The target is RE1-silencing transcription factor from Cacopsylla melanoneura.

Target sequence: MSISESYECIHCQNFHSSNVDHLVEHGQTCLSVSRPDLFRYKFVCFACTYYTYLKSNMIRHIRSHFGDKPFKCQFCDYSSVENRSLKIHLRKKHSVTDE

Starting minibinder sequence: NQQEEDEGLSPEERKDKYTARVMDVMEAILYKIFPRIDAELEAAGDTSIAARKRAYEAAEKVALKVAQKYIEKGEQPLDFDEIEKILVEELKKQ

A model of the two together, with the target as the first chain:
């Protein structure tokens, strides 16, 4: 599929973004996330199981995924400081091509 | 692009950590208050999702206001019970 600089939601695998705010907004609405409790699961992280009611807490959390290595592999825990490195990783470890 | 301080954390890093602590405390307080809101709505016969969302949003707004005041004052010990009391009293004004 897409091999862009964006981060993919691990829950639905059908949403991509490089923008923290868009990733947070997706975490409010992703249909593949189980939300047993409407208030505690208002925001769910695209890359792990973290959830919170407070938007600012989710923003801070998602930025920690970006940390020093903003380009995160959607298939495993690999991340890198450069998109090129992620593309190489995807080819080598997951047989993904640049289409 | 960070401003570093000799104590191992830059002033900006310390401010960010304190801000995160304040927000974590606010989240914990909200999670303690939300069941009370649910119980009050149930007792009043109004268990609609819309009513719960409105009440939770009102509590969130108050929590953010209280949080901002703690952040503006600068780093200080955070007393959970004191902050909860302030938040609850402010909610009663809503």
């Amino acid at each position: 599929m897409s091999i862009s600089e964006s981060y993919e939601c691990i829950h639905c695998q059908n949403f991509h973004s490089s923008n923290v705010d868009h990733l947070v907004e997706h975490g409010q609405t992703c249909l593949s996330v189980s939300r047993p409790d409407l208030f505690r699961y208002k925001f769910v992280c695209f890359a792990c199981t973290y959830y919170t009611y407070l938007k600012s807490n989710m923003i801070r959390h998602i930025r920690s995924h970006f940390g020093d290595k903003p380009f995160k592999c959607q298939f495993c825990d690999y991340s890198s400081v450069e998109n090129r490195s992620l593309k190489i990783h995807l080819r080598k470890k997951h047989s993904v091509t640049d289409e | 692009n960070q401003q570093e301080e000799d104590e191992g954390l830059s002033p900006e890093e310390r401010k960010d950590k304190y801000t995160a602590r304040v927000m974590d405390v606010m989240e914990a307080i909200l999670y303690k208050i939300f069941p009370r809101i649910d119980a009050e709505l149930e007792a009043a016969g109004d268990t609609s999702i819309a009513a719960r969302k409105r009440a939770y949003e009102a509590a969130e707004k108050v929590a953010l206001k209280v949080a901002q005041k703690y952040i503006e004052k600068g780093e200080q010990p955070l007393d959970f019970d004191e902050i909860e009391k302030i938040l609850v009293e402010e909610l009663k004004k809503q």

All structures and effects on binding described here are computed predictions, plausible but unmeasured.

The first trial applies p.Met23Tyr + p.Phe34Tyr to the starting binder, the initial template, and the result ranks far lower. In the template's second helix, Met23 grazes target Leu54, Ser56 and Asn57, while Phe34 rests against target Tyr53. The variant has no reliable predicted placement. A rigid ring at 23 or an added hydroxyl at 34 may fit poorly, but their effects cannot be separated.

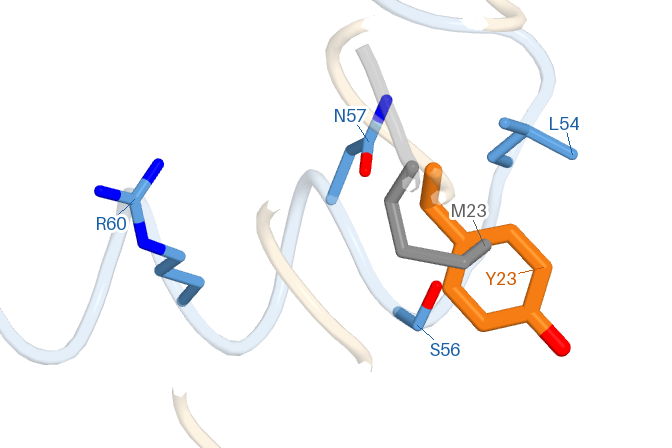
The p.Met23Tyr site, with the old side chain gray, the new one orange, and target Leu54, Ser56, Asn57 and Arg60 blue. These views use one predicted model apiece and draw its polar contacts as dashes; the description keeps to bonds found in a majority of the models.

In trial 2, p.Glu27Ala + p.Ile49Glu gives a large predicted loss. Binder Glu27 hydrogen-bonds to target Thr52 and Asn57, which alanine's side chain cannot do, and Ile49, in the third helix, brushes target Leu38. Lost bonds or a new charge beside leucine could explain why no convincing complex emerges.

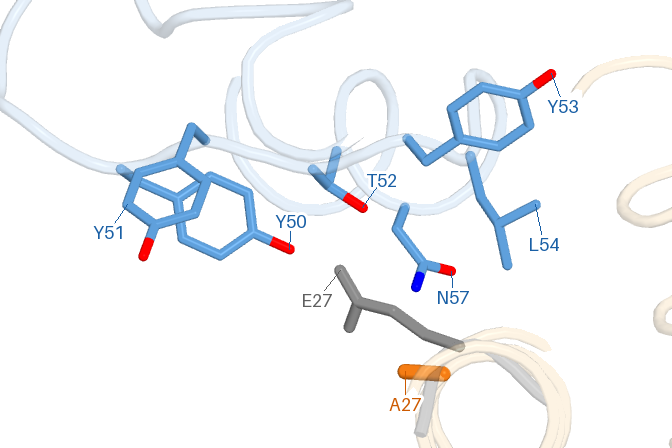
The p.Glu27Ala change overlaid on the template pose, with target Tyr50 to Leu54 and Asn57.

Trial 3, p.Asp24Glu + p.Arg52Leu, ranks far worse and leaves the docking uncertain. Binder Asp24 forms a salt bridge with target Arg60, whereas binder Arg52 has no stable partner. Glutamate keeps the charge but may overreach, and removing the arginine could matter too.

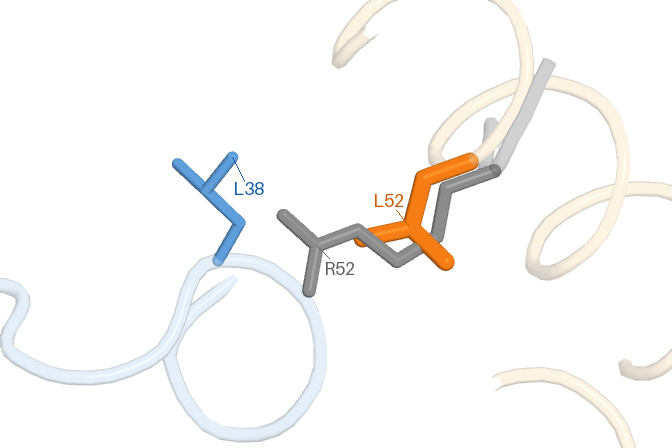
The p.Arg52Leu change on the template pose, near target Leu38.

The pair p.Ala20Ile + p.Phe34Leu, in trial 4, is predicted to be severely damaging. Binder Ala20 lies against target Arg60, where a branched side chain may crowd, and leucine at 34 removes the ring that meets target Tyr53. The variant finds no dependable binding mode.

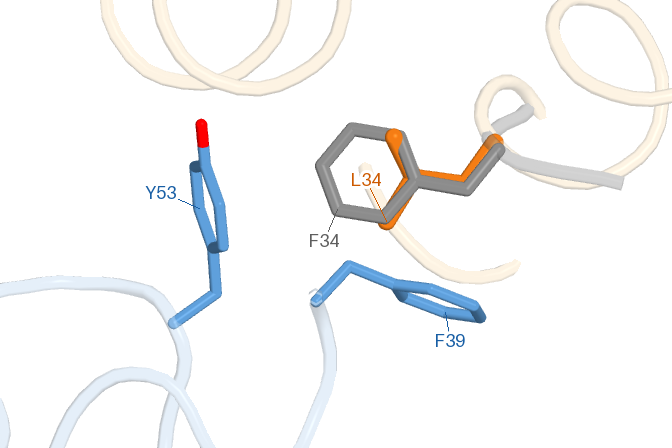
The p.Phe34Leu change on the template pose, with target Phe39 and Tyr53.

Trial 5 combines p.Phe34Leu + p.Glu57Asp and ranks lower, again without a trustworthy pose. Both binder positions face target Tyr53, although Glu57 only skims it. The recurrence of leucine suggests that the aromatic ring at 34 matters, but neither trial isolates it.

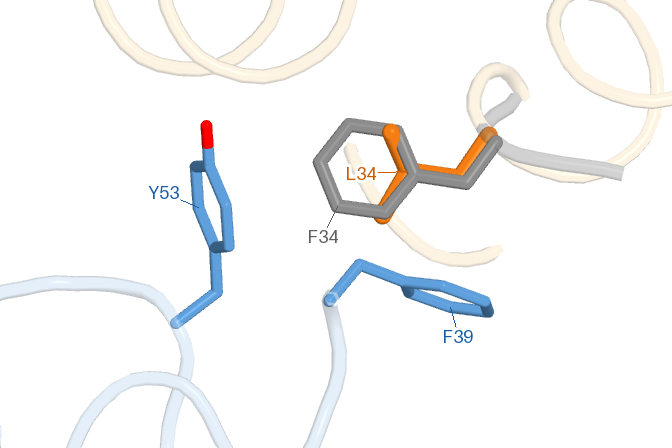
Target Phe39 and Tyr53 beside p.Phe34Leu, superimposed on the template pose.

In trial 6, the single mutation p.Asp38Ser ranks far worse. Binder Asp38, in the second helix, makes no consistent contact with the target, yet the serine variant cannot be placed with confidence. The contacts do not explain this result.

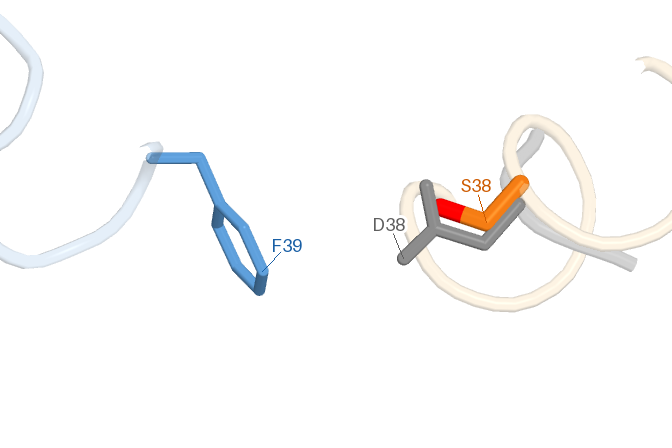
The p.Asp38Ser change on the template pose, near target Phe39.

Trial 7, p.Glu27Gln + p.Glu60Phe, brings a large predicted loss. Glutamine could still hydrogen-bond to target Thr52 and Asn57 but lacks the charge, while phenylalanine adds bulk where binder Glu60 lies along target Tyr53 and Leu54. Either might account for the poorly defined complex.

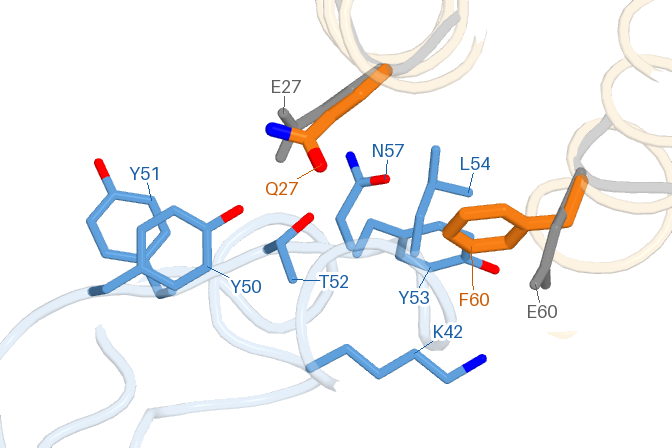
The p.Glu27Gln + p.Glu60Phe pair on the template pose, with target Lys42, Tyr50 to Leu54 and Asn57.

With p.Glu27Thr + p.Glu60Leu, trial 8 also ranks far lower and yields no credible arrangement. Threonine may be too short to reach the partners of binder Glu27. Both trials at this pair of positions remove two negative charges, which may be unfavorable against a target site rich in basic residues.

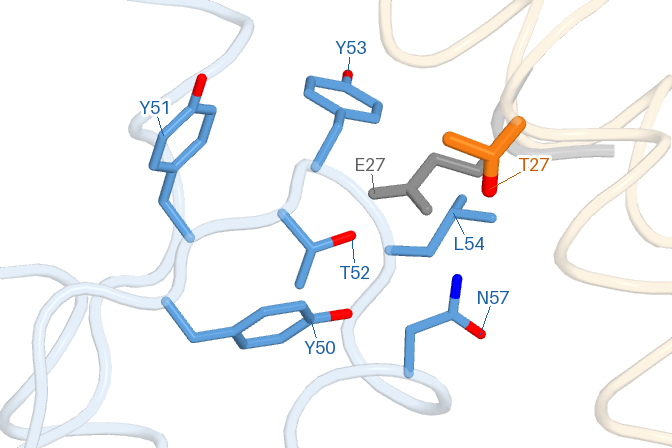
The p.Glu27Thr change on the template pose, with target Tyr50 to Leu54 and Asn57.

Trial 9, p.Pro35Asp + p.Glu57Asp, ranks higher and becomes the template. Binder Pro35 has no regular partner, but Asp35 forms a salt bridge with target Arg40, and the shorter Asp57 turns a glancing contact with target Tyr53 into a hydrogen bond. Removing proline may also relax the second helix. Elsewhere, binder Met23 gains a backbone hydrogen bond with target Asn57, Glu27 bonds to target Tyr50, and Leu30 meets target Tyr53, while Glu60 loses its packing against target Leu54. The credit belongs to the pair.

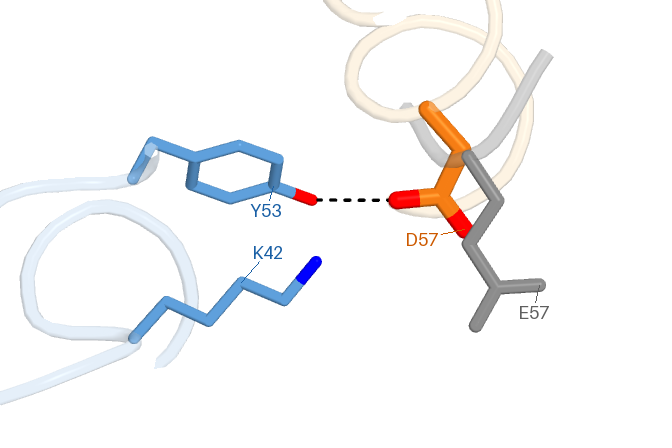
The p.Glu57Asp site with target Lys42 and Tyr53.

In trial 10, p.Arg52Ala + p.Leu64Ile ranks worse than this template. Binder Arg52 now leans on target Phe39, a contact that alanine loses, and the pose shifts. Position 64 only grazes target Leu54 with either side chain, so the truncated arginine seems the likelier cause.

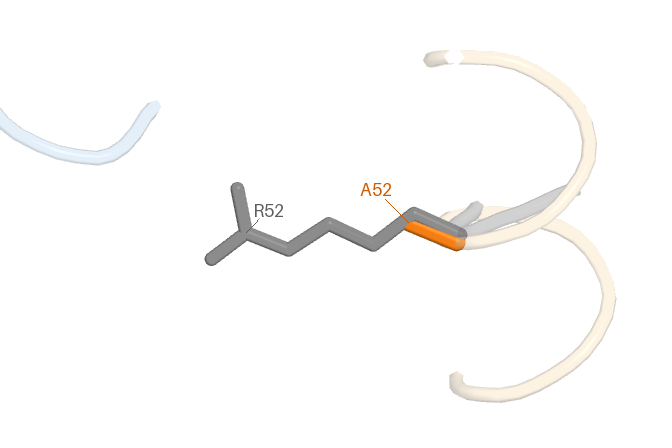
The p.Arg52Ala site, with the template overlaid on the new pose and no target residue near enough to draw.

Trial 11, p.Phe34Lys, is predicted to be strongly damaging. Binder Phe34 sits against target Arg40 and Tyr53 and shares a backbone hydrogen bond with the arginine. Lysine removes the flat aromatic surface and brings a positive charge toward another, which plausibly explains the lack of a settled pose.

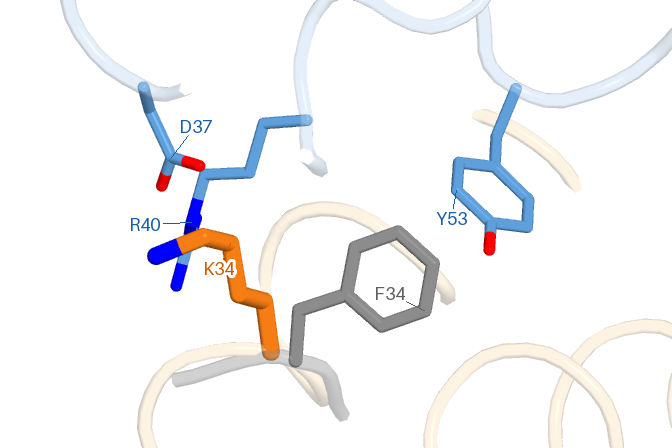
The p.Phe34Lys change on the template pose, with target Asp37, Arg40 and Tyr53.

Trial 12 tests p.Met23Ala + p.Phe34Lys and ranks far lower, with no reliable docking. Alanine could in principle keep the backbone bond between binder position 23 and target Asn57. Since the lysine alone gives a large predicted loss, little is learned about methionine.

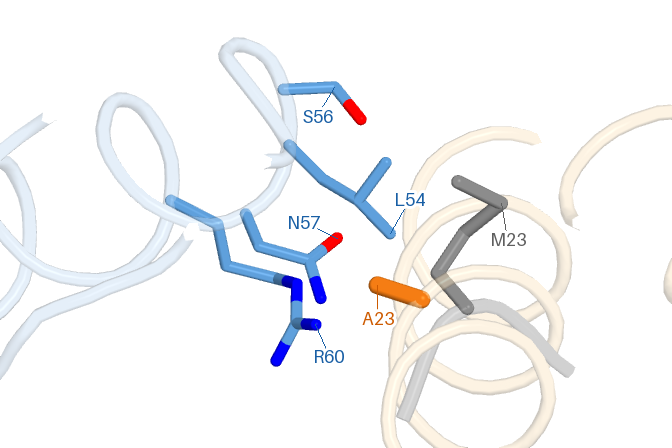
The p.Met23Ala change on the template pose, with target Leu54, Ser56, Asn57 and Arg60.

In trial 13, p.Tyr56Arg produces a large predicted loss. Binder Tyr56 nestles among target Phe39, Arg40 and Tyr53 and hydrogen-bonds to Arg40. The variant's position is unresolved, presumably because a cation is again a poor substitute for a ring beside this arginine.

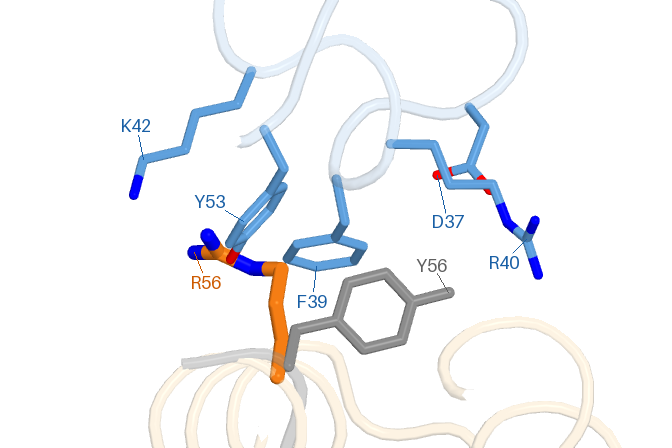
The p.Tyr56Arg change on the template pose, with target Asp37, Phe39, Arg40, Lys42 and Tyr53.

Trial 14, p.Ala67Arg, is predicted to be advantageous and is carried forward. Alanine at this third-helix position makes no lasting contact, whereas the long arginine donates hydrogen bonds to target Ser56 and Asn57. Binder Met23 also settles against those residues and target Arg60, although packing is lost between binder Leu30 and target Tyr53, and between binder Tyr56 and target Arg40. Arginine probably suits this site because it reaches neutral, polar partners.

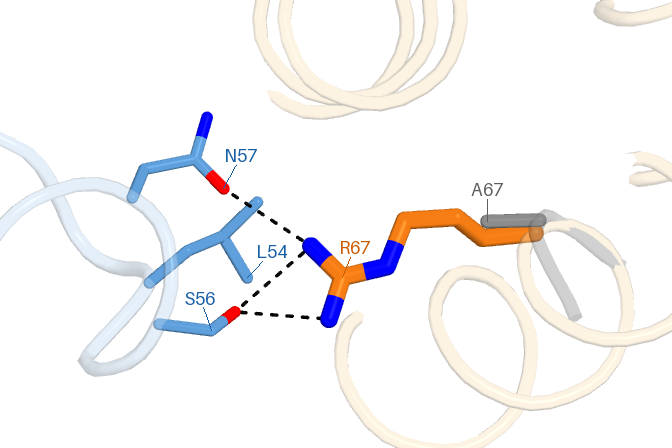
The p.Ala67Arg site with target Leu54, Ser56 and Asn57, the earlier binder overlaid on the new pose.

The combination p.Met23Gln + p.Phe34Tyr, in trial 15, ranks far worse and gives no convincing complex. Both mutations add polarity to packed side chains, with binder Met23 against target Ser56, Asn57 and Arg60, and Phe34 against target Arg40 and Tyr53. Burying an unsatisfied polar group at either site could be costly.

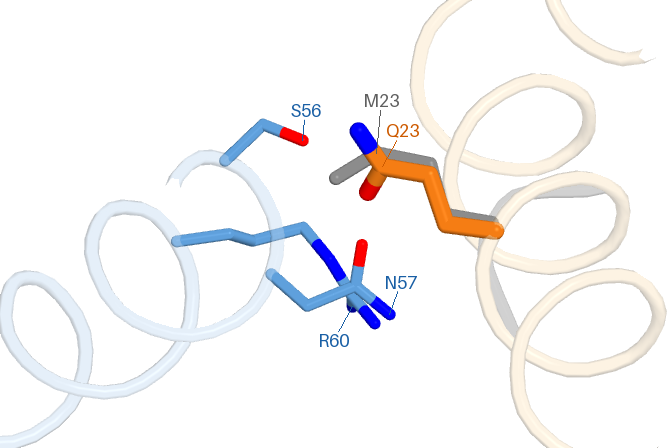
The p.Met23Gln change on the template pose, with target Ser56, Asn57 and Arg60.

Trial 16, p.Arg52Ile + p.Lys53His, is predicted to be severely damaging. Both long binder side chains lie against target Phe39, and Arg52 forms a salt bridge with target Asp37 despite the nearby like charge of target Arg40. The shorter replacements probably cannot sustain this arrangement, and the variant's placement is uncertain.

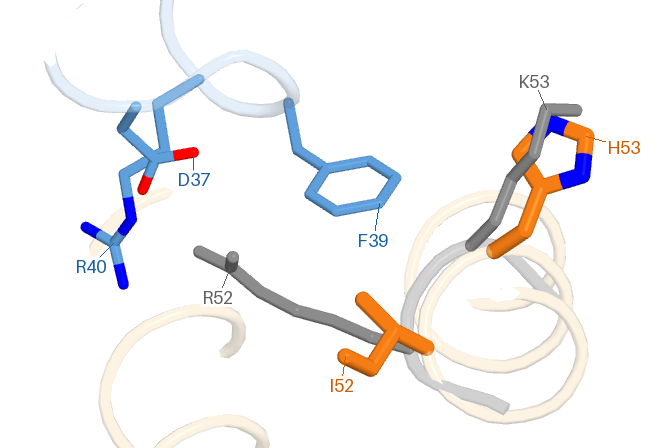
The p.Arg52Ile + p.Lys53His pair on the template pose, with target Asp37, Phe39 and Arg40.

In trial 17, p.Ile49Leu + p.Tyr56Phe gives a predicted gain and becomes the template. Binder Leu49 keeps isoleucine's contact with target Phe39. Phe56 gives up the hydrogen bond to target Arg40 and packs against it instead, while retaining target Phe39 and Tyr53. The hydroxyl thus appears dispensable, though either mutation could supply the gain.

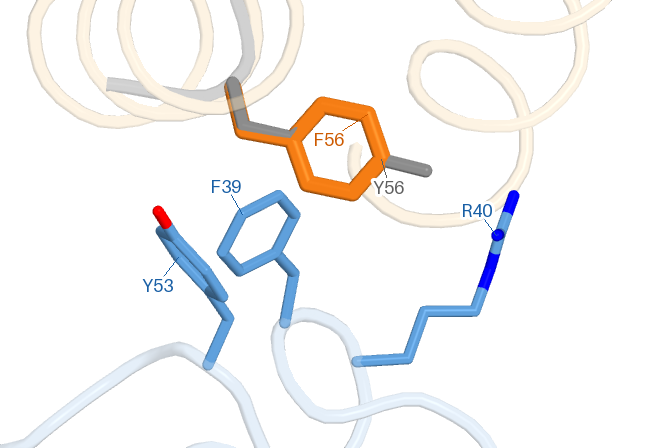
The p.Tyr56Phe site with target Phe39, Arg40 and Tyr53.

Trial 18, p.Lys53Leu, ranks far lower. Leucine contacts target Phe39 as lysine does, so the local packing offers no explanation. Farther away, binder Glu27 loses its packing against target Tyr50, and Tyr31 loses both its contact with target Tyr51 and its hydrogen bond to the backbone of target Arg40. The mutation may alter how the second helix is seated.

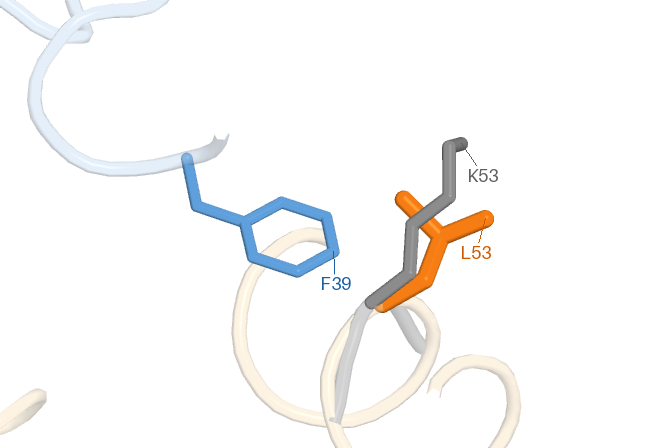
The p.Lys53Leu site with target Phe39, the template overlaid on the new pose.

In trial 19, p.Leu30Ile ranks worse. Binder Leu30 rests against target Leu54, which isoleucine scarcely reaches. Binder Glu27, Tyr31 and Phe56 also lose packing against target Leu54, Tyr53 and Arg40, respectively. Branching closer to the backbone apparently spoils the fit despite similar hydrophobicity.

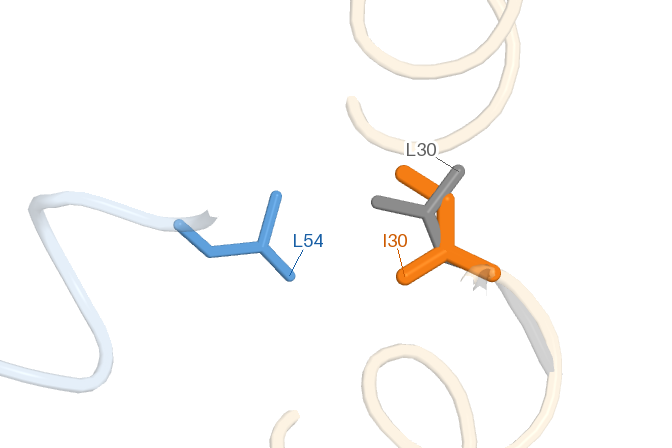
The p.Leu30Ile site with target Leu54, the template overlaid on the new pose.

The best design overall is that of trial 17, carrying p.Pro35Asp + p.Ile49Leu + p.Tyr56Phe + p.Glu57Asp + p.Ala67Arg. It ranks far higher than the starting binder, and its interface is predicted with confidence.

Final sequence: NQQEEDEGLSPEERKDKYTARVMDVMEAILYKIFDRIDAELEAAGDTSLAARKRAFDAAEKVALKVRQKYIEKGEQPLDFDEIEKILVEELKKQ

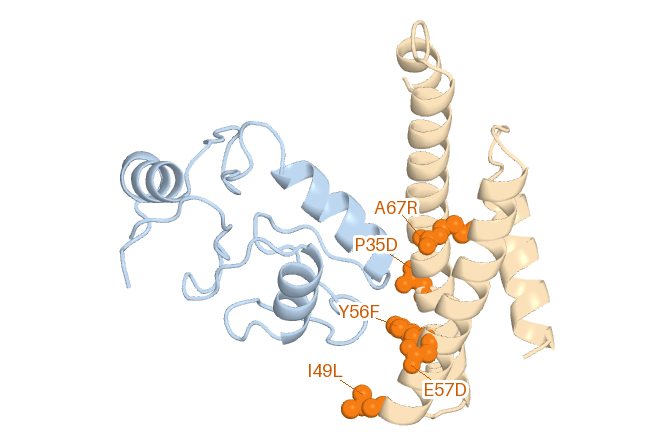
The final complex, with the target pale blue, the binder pale orange and side chains differing from the start as orange spheres.

The predictions favor a binder that covers target Phe39, Arg40 and Tyr53, all in loops, with the aromatic side chains Tyr31, Phe34 and Phe56. Acidic binder residues border this core: Asp35 and Asp38 pair with target Arg40, Asp57 bonds to target Tyr53, and Glu27 bonds to target Tyr50 and Thr52. On one flank, binder Leu49, Arg52 and Lys53 surround target Phe39, with the arginine also bridging to target Asp37. On the other, binder Leu30 and Glu60 meet target Leu54, while a small Ala20, a flexible, nonpolar Met23 and a long hydrogen-bond donor, Arg67, engage the target helix bearing Ser56, Asn57 and Arg60.

The predictions disfavor positive charge in place of the binder's rings at 34 and 56, as well as isoleucine at 30, serine at 38 and leucine at 53. They also argue for keeping binder Met23, Glu27, Arg52 and Glu60, although that evidence comes only from paired mutations.